# Designing a minibinder against a DUF3365 domain protein

The target was a DUF3365 domain-containing protein from Phaeodactylibacter sp., possibly represented here by a single domain. Its site lay on helices and mixed nonpolar side chains with polar and charged ones.

Target sequence: MKWKTIALTGLFALLSFFACTNNTASNEPAARQEAPLELTAEEREAFLEKGSYITATTFSALSGKLRSALQEEGVPGAVAYCNLVAYPLVDSLSQVHQATIRRTSLKIRNPKDKPTATELAVLETYHANAEKGASLLPGVVAIDQSTVAYYAPILTQELCLQCHGKIGETLKAEDYTLVKELYPEDEAIGYQSGDLRGMWSVTFRR

Starting minibinder, 70 residues: SIVEDLIEAVRELSEYMDEDDVVLVAYYMMKKILDNKGISPEEKDRFKELVKAILSPENRERFEELLADD

Structure prediction before any mutation:
Amino acid sequence: MKWKTIALTGLFALLSFFACTNNTASNEPAARQEAPLELTAEEREAFLEKGSYITATTFSALSGKLRSALQEEGVPGAVAYCNLVAYPLVDSLSQVHQATIRRTSLKIRNPKDKPTATELAVLETYHANAEKGASLLPGVVAIDQSTVAYYAPILTQELCLQCHGKIGETLKAEDYTLVKELYPEDEAIGYQSGDLRGMWSVTFRR
Amino acid sequence: SIVEDLIEAVRELSEYMDEDDVVLVAYYMMKKILDNKGISPEEKDRFKELVKAILSPENRERFEELLADD
């Protein structure tokens, strides 16, 4: 703002000598200046890069125990460990990155993961694109003047199917009984490898 | 135990994050552990010892300084 009015304010400085007005920037100290809602190309690239780093490191930390827990303790152990580790880990990473890190989906296991209205719209777009066989790509959007959201799809991997697959195929019925005890409103089953499981939703201050 | 699972997560992060950031993650986890009444003092001390075992000497000192400032 200051630099783009330098040439204009230089000429209009003479007009301000009529003592009727100073430049509007100096006369509005209490007025909030709004950032543009649209992201610049440079901002978009930066937030895509940051969101990609945060989600990759968060996923790596969460999945590092999952494989060994499934191998050693089966689905009951994996569900318990993901629940116990995910909360303090994701919260700690959110603090380090000064962001809100969420995972959400159309079919939720934990009620805390229920999508917001904005997240639901993005999830439905990912779902529609997945049904067409289109590539699912991360994106960033300015939610409001101070908030940017990063979204990235989560696809079902083979490892996920022991907890999220079809009952009687990759998910044992007895294991699902335990899941329902922990999550009575669970909807997060019936997946196959490559299916859209959900998405990352990472919120930054701009 | 929860402590062992949390330290394993910290070890995993050390493969992908700068160690200065790993120190901060460990610090925030320690604060959450200290506030958790379901975790015994012995388990809290164990987490602290395990974190220090994976940090460099310089970052052990930084971790202790962060805890002391609270």
């Amino acid at each position: 703002m200051k630099w783009k009015t330098i040439a204009l304010t230089g000429l209009f400085a003479l007009l301000s000598f009529f003592a009727c007005t100073n430049n509007t920037a100096s006369n509005e100290p209490a007025a909030r200046q709004e950032a543009p809602l649209e992201l610049t190309a440079e901002e978009r690239e930066a937030f895509l890069e940051k969101g990609s780093y945060i989600t990759a490191t968060t996923f790596s930390a969460l999945s590092g125990k999952l494989r060994s827990a499934l191998q050693e303790e089966g689905v009951p152990g994996a569900v318990a460990y993901c629940n116990l580790v995910a909360y303090p880990l994701v919260d700690s990473l959110s603090q380090v990155h000064q962001a809100t890190i969420r995972r959400t989906s159309l079919k939720i296991r934990n009620p805390k993961d229920k999508p917001t209205a904005t997240e639901l719209a993005v999830l439905e777009t990912y779902h529609a694109n997945a049904e067409k066989g289109a590539s699912l790509l991360p994106g960033v959007v300015a939610i409001d003047q101070s908030t940017v959201a990063y979204y990235a799809p989560i696809l079902t991997q083979e490892l996920c199917l022991q907890c999220h697959g079809k009952i009687g195929e990759t998910l044992k019925a007895e294991d699902y009984t335990l899941v329902k005890e922990l999550y009575p409103e669970d909807e997060a089953i019936g997946y196959q490898s490559g299916d859209l499981r959900g998405m990352w939703s990472v919120t930054f201050r701009r | 135990s929860i402590v062992e699972d949390l330290i394993e997560a910290v070890r995993e992060l050390s493969e992908y994050m700068d160690e200065d950031d790993v120190v901060l993650v460990a610090y925030y986890m320690m604060k959450k552990i200290l506030d958790n009444k379901g975790i015994s003092p012995e388990e809290k001390d164990r987490f602290k010892e395990l974190v220090k075992a994976i940090l460099s000497p310089e970052n052990r000192e930084r971790f202790e300084e962060l805890l002391a400032d609270d």

All structures and changes in binding were computational predictions, and none was checked by measurement. Each variant was made from the running best and compared with it. Below, residues numbered up to 32 belong to the binder, and those from 53 upward to the target.

## The binder's first and second helices

The predicted effect of L6→K with Y28→W was, in a word, worse. The pair put a charge in the first helix and a larger ring in the second. Neither the starting design nor this variant could be placed reliably on the target, so contacts offered no explanation.

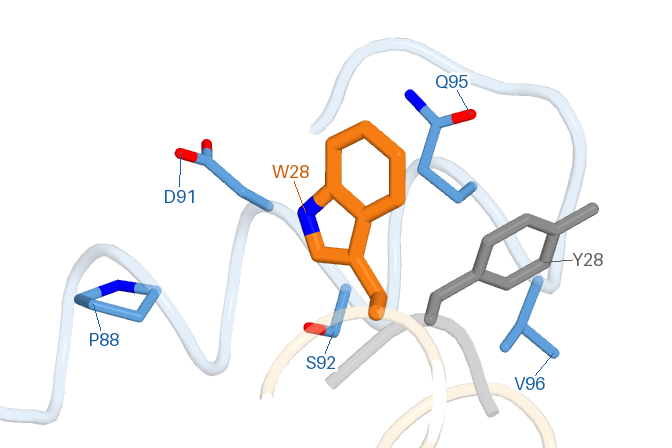
Y28→W near target P88, D91, S92, Q95 and V96, with the old side chain gray, the new one orange and target residues blue. Only one of the repeated predictions is pictured each time, with dashes for its possible hydrogen bonds; the text goes by what most predictions agree on, which may be fewer bonds.

Introducing E12→N brought no real shift in predicted binding. A shorter, neutral amide replaced an acid in the first helix, and the placement stayed uncertain. The variant was not kept.

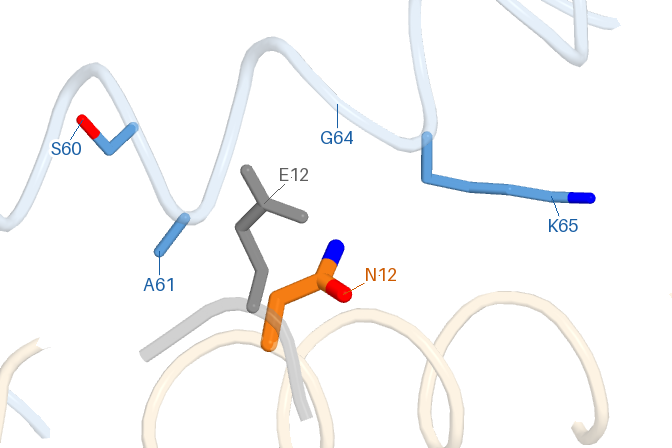
E12→N near target S60, A61, G64 and K65.

The variant with E8→P and L13→I was predicted to bind less tightly than the running best. Proline disrupts helical hydrogen bonding and isoleucine favors helices less than leucine, so the first helix may have suffered, but there was no dependable pose to inspect.

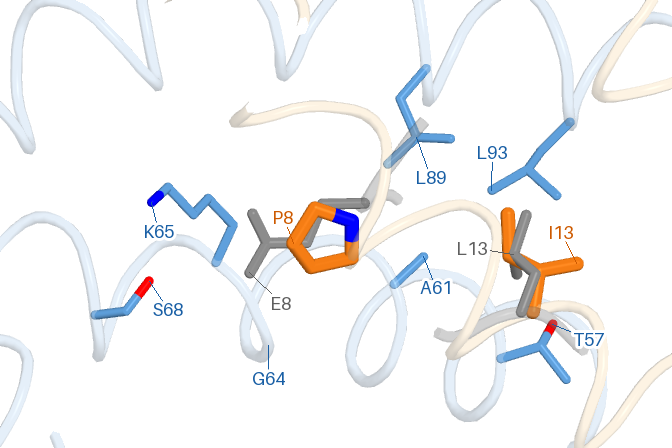
L13→I and E8→P near target T57, A61, K65 and L93.

The D18→L, K32→E variant was a weaker predicted binder. It removed a charge from the loop after the first helix and reversed one in the second helix. With the pose still unresolved, the cause was unclear.

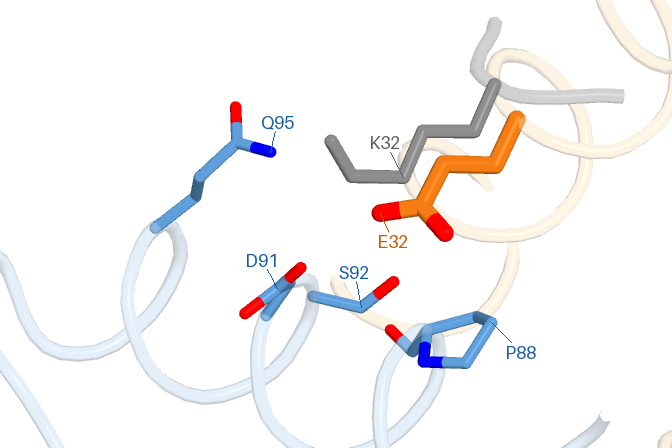
K32→E near target P88, D91, S92 and Q95.

With D21→E and K32→Q, predicted binding improved, and this variant became the running best. A well-defined pose emerged, with both second-helix mutations at the interface. E21 hydrogen-bonded to target Y53 and packed against V96, while Q32 rested on P88 and hydrogen-bonded to its backbone and to S92. Glutamate's extra reach and glutamine's neutral amide may both have helped, but neither was tested alone.

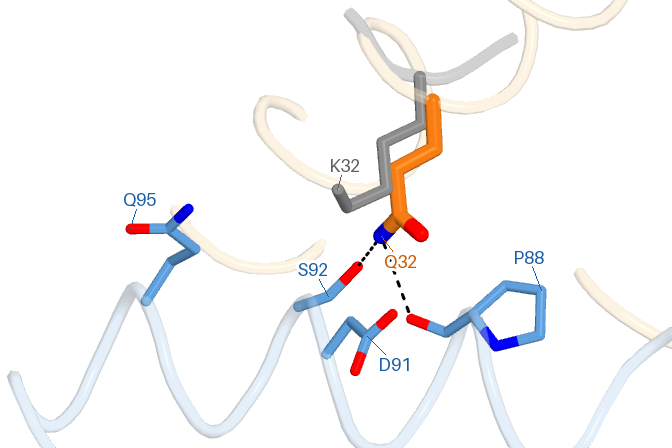
K32→Q near target P88, D91, S92 and Q95.

## The interface from target K65 to V96

E8→D was best summed up as neutral for predicted binding. In the first helix, E8 had made no lasting target contact, whereas D8 formed a salt bridge with target K65. Exposed ion pairs compete with water, which may explain the lack of benefit. E8 was retained.

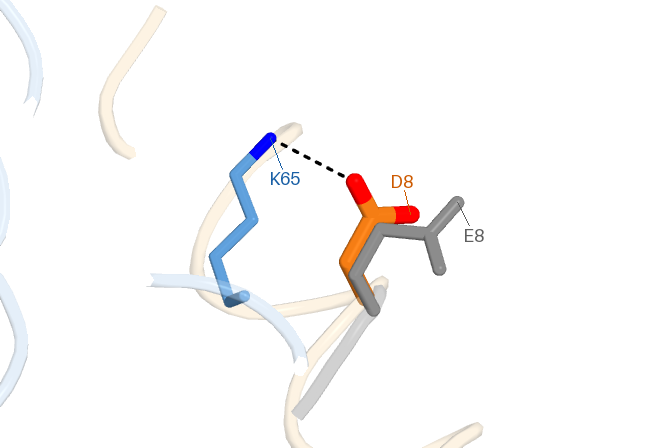
E8→D beside target K65.

Introducing Y28→M produced a decline in predicted binding. The tyrosine had lain across target S92, Q95 and V96, and with methionine the pose became uncertain. A flexible, nonpolar chain may have suited this partly polar surface less well.

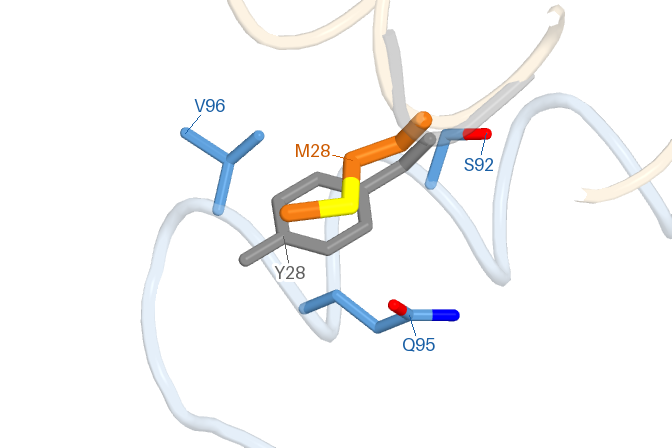
Y28→M near target S92, Q95 and V96.

Carrying I2→K and E21→I, the next variant was predicted to bind far less tightly. I2, near the binder's N-terminus, had packed against target L84, and E21 had engaged Y53 and V96. Lysine brought charge to a nonpolar contact, and isoleucine could not supply the side-chain hydrogen bond. Either might explain why no reliable pose remained.

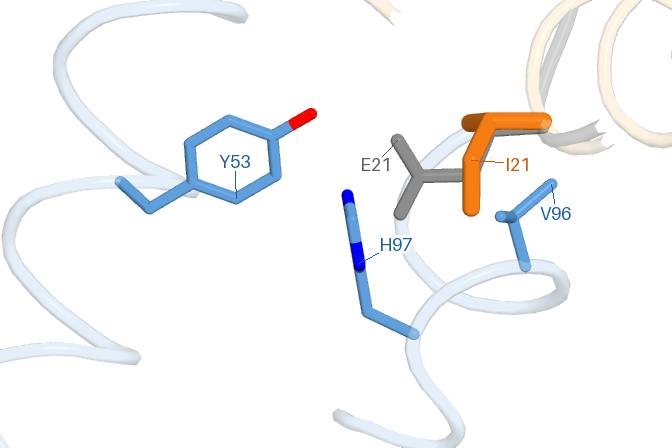
E21→I near target Y53, V96 and H97, with the variant superimposed on the earlier design's pose.

## The first helix and its neighbors

The L13→F variant was a weaker predicted binder than the running best. L13 had fitted against target A61 and L93, whereas the phenylalanine variant had no trustworthy placement. The rigid ring was plausibly the wrong shape for that space.

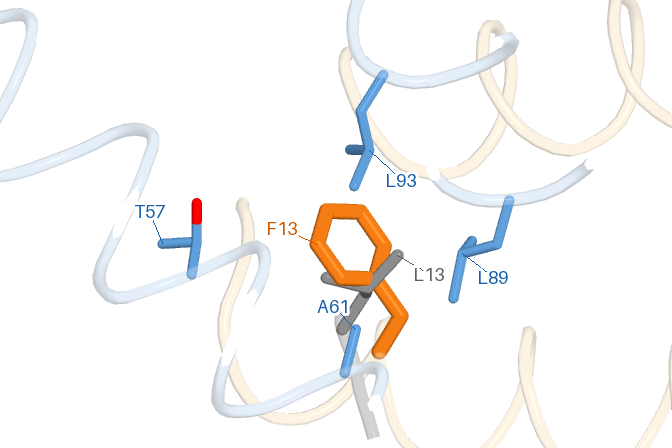
L13→F near target T57, A61, L89 and L93.

With Y16→L, predicted binding improved greatly, giving a new running best. At the end of the first helix, tyrosine had packed against target S60. Leucine met T57 instead, and binder L24 gained contact with target V96. The smaller side chain may have let both helices settle more closely onto the target.

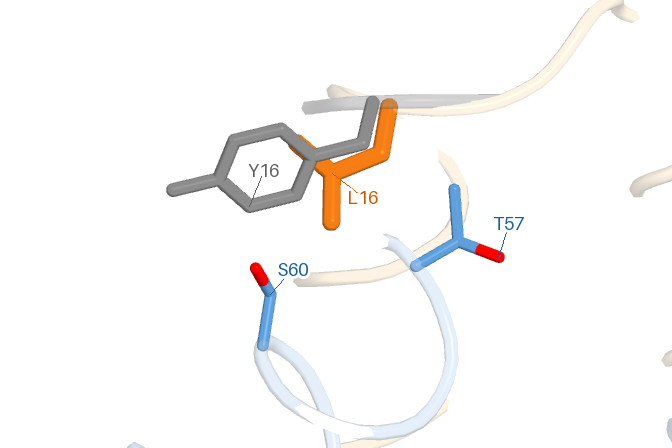
Y16→L beside target T57 and S60.

The prediction for A9→Q, L16→Q and E21→Q together was much worse. A9 had packed against target L89, L16 against T57, and E21 against Y53 and V96, with a hydrogen bond to Y53. The variant had no reliable pose. Polar amides at formerly nonpolar contacts were a plausible cause, though the mutations could not be separated.

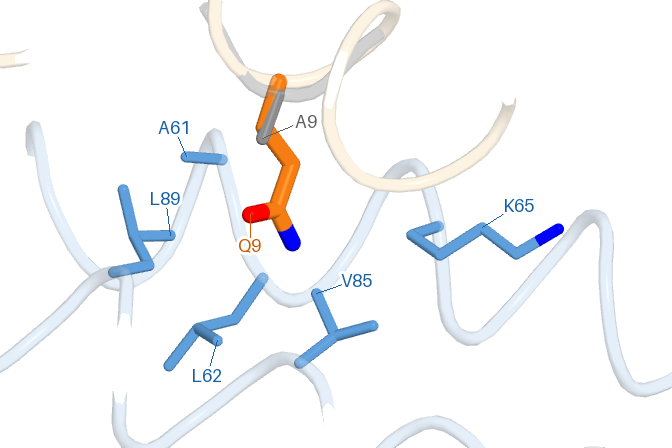
A9→Q near target A61, L62, K65, V85 and L89.

## Contacts around target V85 and S92

Introducing L6→D with Y28→D left predicted binding about the same. L6 had packed against target V85, whereas D6 formed a salt bridge with K65. D28 touched and hydrogen-bonded to S92, giving up the tyrosine's contacts with Q95 and V96. Binder D5 left K65 and V85 to hydrogen-bond with S68 and Y81, while binder E4 came near the like-charged target E72. New polar contacts apparently offset the losses, but the variant was not carried forward.

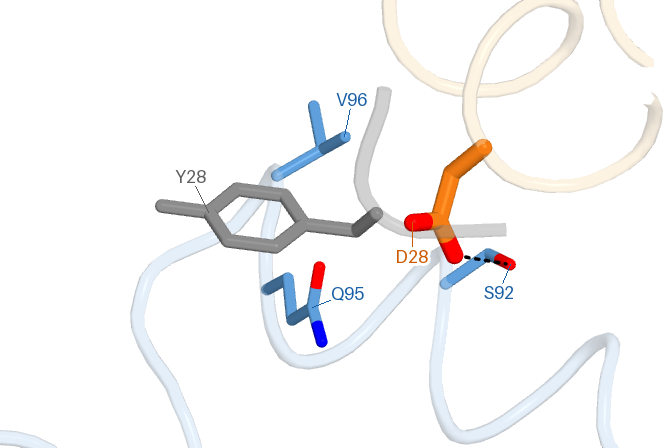
Y28→D near target S92, Q95 and V96.

The variant with Y28→S and Q32→R was predicted to bind much less tightly. Serine offered little to replace the ring over target S92, Q95 and V96, and the long, charged arginine may not have reproduced glutamine's hydrogen bonds to P88 and S92. The pose became uncertain, and neither mutation could be singled out.

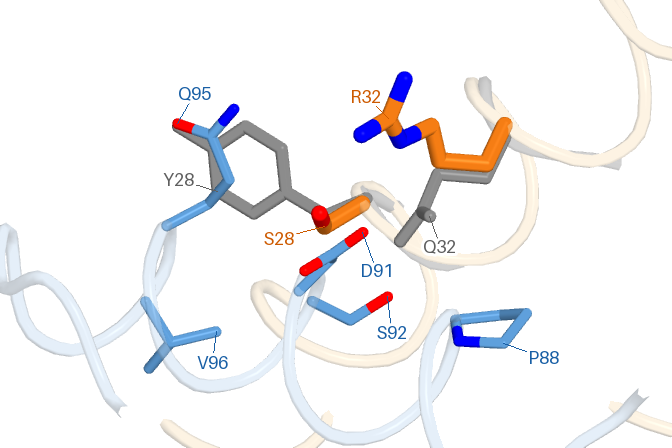
Q32→R and Y28→S near target P88, D91, S92, Q95 and V96, with the variant superimposed on the earlier design's pose.

## The middle of the interface

The L13→M variant was a far weaker predicted binder. Methionine kept leucine's contacts with target A61 and L93 and even reached L89, so the contacts did not explain the decline. Together with the phenylalanine result, it suggested that leucine's particular shape mattered.

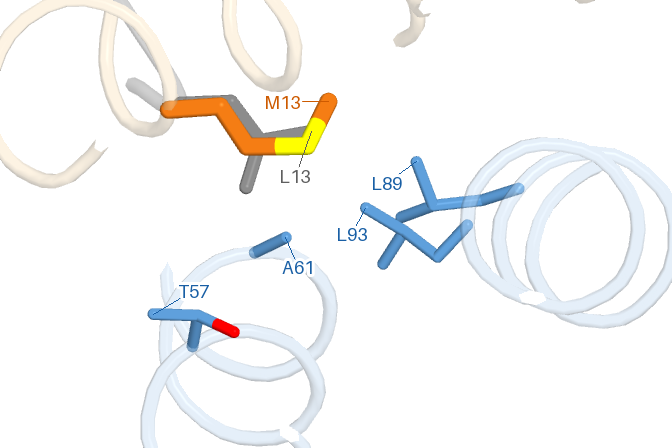
L13→M near target T57, A61, L89 and L93.

With E12→D, L24→I and V25→A, predicted binding deteriorated sharply. Position 12 only grazed the target before and after, and I24 still met V96, but A25 merely brushed S92 and V96 where valine had packed against V96. Although binder L16 gained target S60, L13 lost A61, E21 lost its packing on Y53, and Y28 lost V96. The mutations together seemed to loosen both helices.

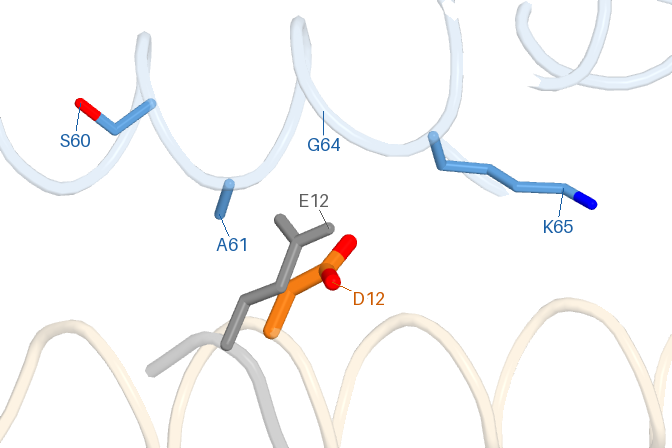
E12→D near target S60, A61, G64 and K65.

## The first helix and target P88 to D91

In brief, A9→E with L16→Y was far worse for predicted binding. Alanine's contact with target L89 and leucine's with T57 gave way to an unresolved pose. Tyrosine had already proved less favorable at position 16, so the glutamate could not take all the blame, although a charge beside L89 was plausibly costly.

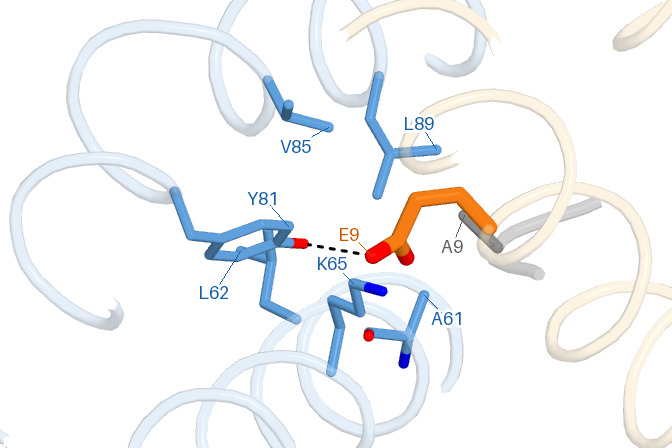
A9→E near target A61, L62, K65, Y81, V85 and L89.

Introducing D5→T, L6→F and Q32→H gave an improvement in predicted binding, and the variant became the running best. T5 gave up aspartate's salt bridge with target K65 but kept the packing on K65 and V85 and added Y81. F6 extended leucine's V85 contact to P88 and L89. H32 stayed on P88, exchanging glutamine's hydrogen bonds for packing and a hydrogen bond with D91. Binder I2 also gained V85, A9 moved from L89 to A61, and L13 lost L93. Broader nonpolar coverage may have helped, but no mutation was isolated.

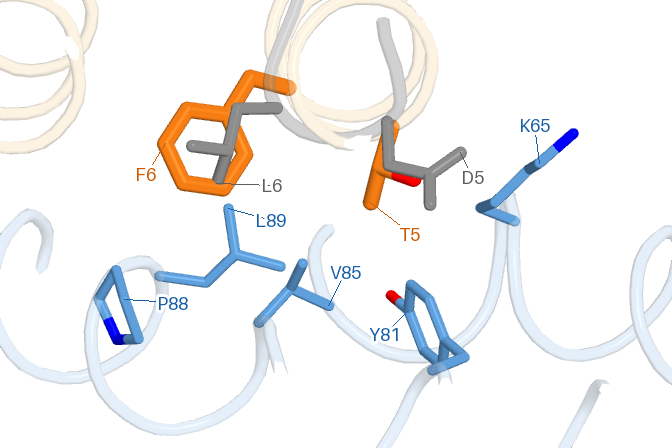
D5→T and L6→F near target K65, Y81, V85, P88 and L89.

## What the target wants from a binder

That last variant was the best overall. It carried D5→T, L6→F, Y16→L, D21→E and K32→H, had a confidently modelled interface, and was predicted to bind far better than the start.

Final sequence: SIVETFIEAVRELSELMDEDEVVLVAYYMMKHILDNKGISPEEKDRFKELVKAILSPENRERFEELLADD

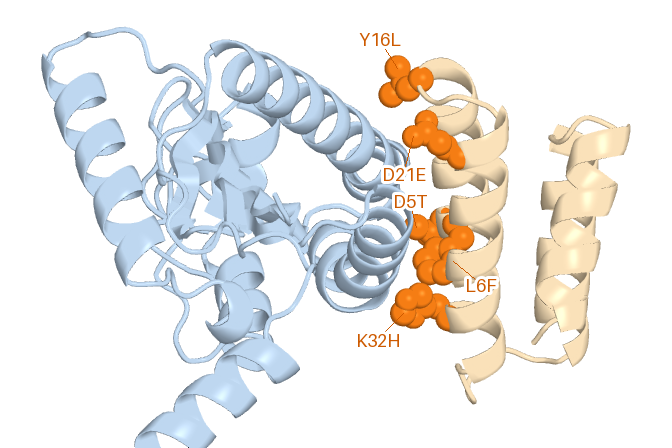
The whole final complex, with the target pale blue, the binder pale orange and side chains that differ from the start as orange spheres.

The predictions favored a largely nonpolar first helix. Binder I2, T5 and F6 covered the target patch formed by Y81, L84, V85, P88 and L89, and the small A9 sat against A61. The clearest preferences were for leucine at 13, against T57 and A61, and leucine rather than tyrosine at 16, against T57. In the loop, M17 met T57 and L93.

On the second helix, the predictions favored aliphatic packing by L24 and V25 on target V96 and by M29 on L89, flanked by hydrogen bonds from E21 to Y53 and from H32 to D91. Y28 covered S92, Q95 and V96, although aspartate was tolerated there alongside L6→D.

The predictions argued against phenylalanine or methionine at 13 and methionine at 28. Less certainly, since the mutations came in combinations, they disfavored long polar side chains at 2 and 9, removing the acid at 21, shrinking 25, and proline in the first helix. Neither an added salt bridge nor extra packing was enough to guarantee better predicted binding.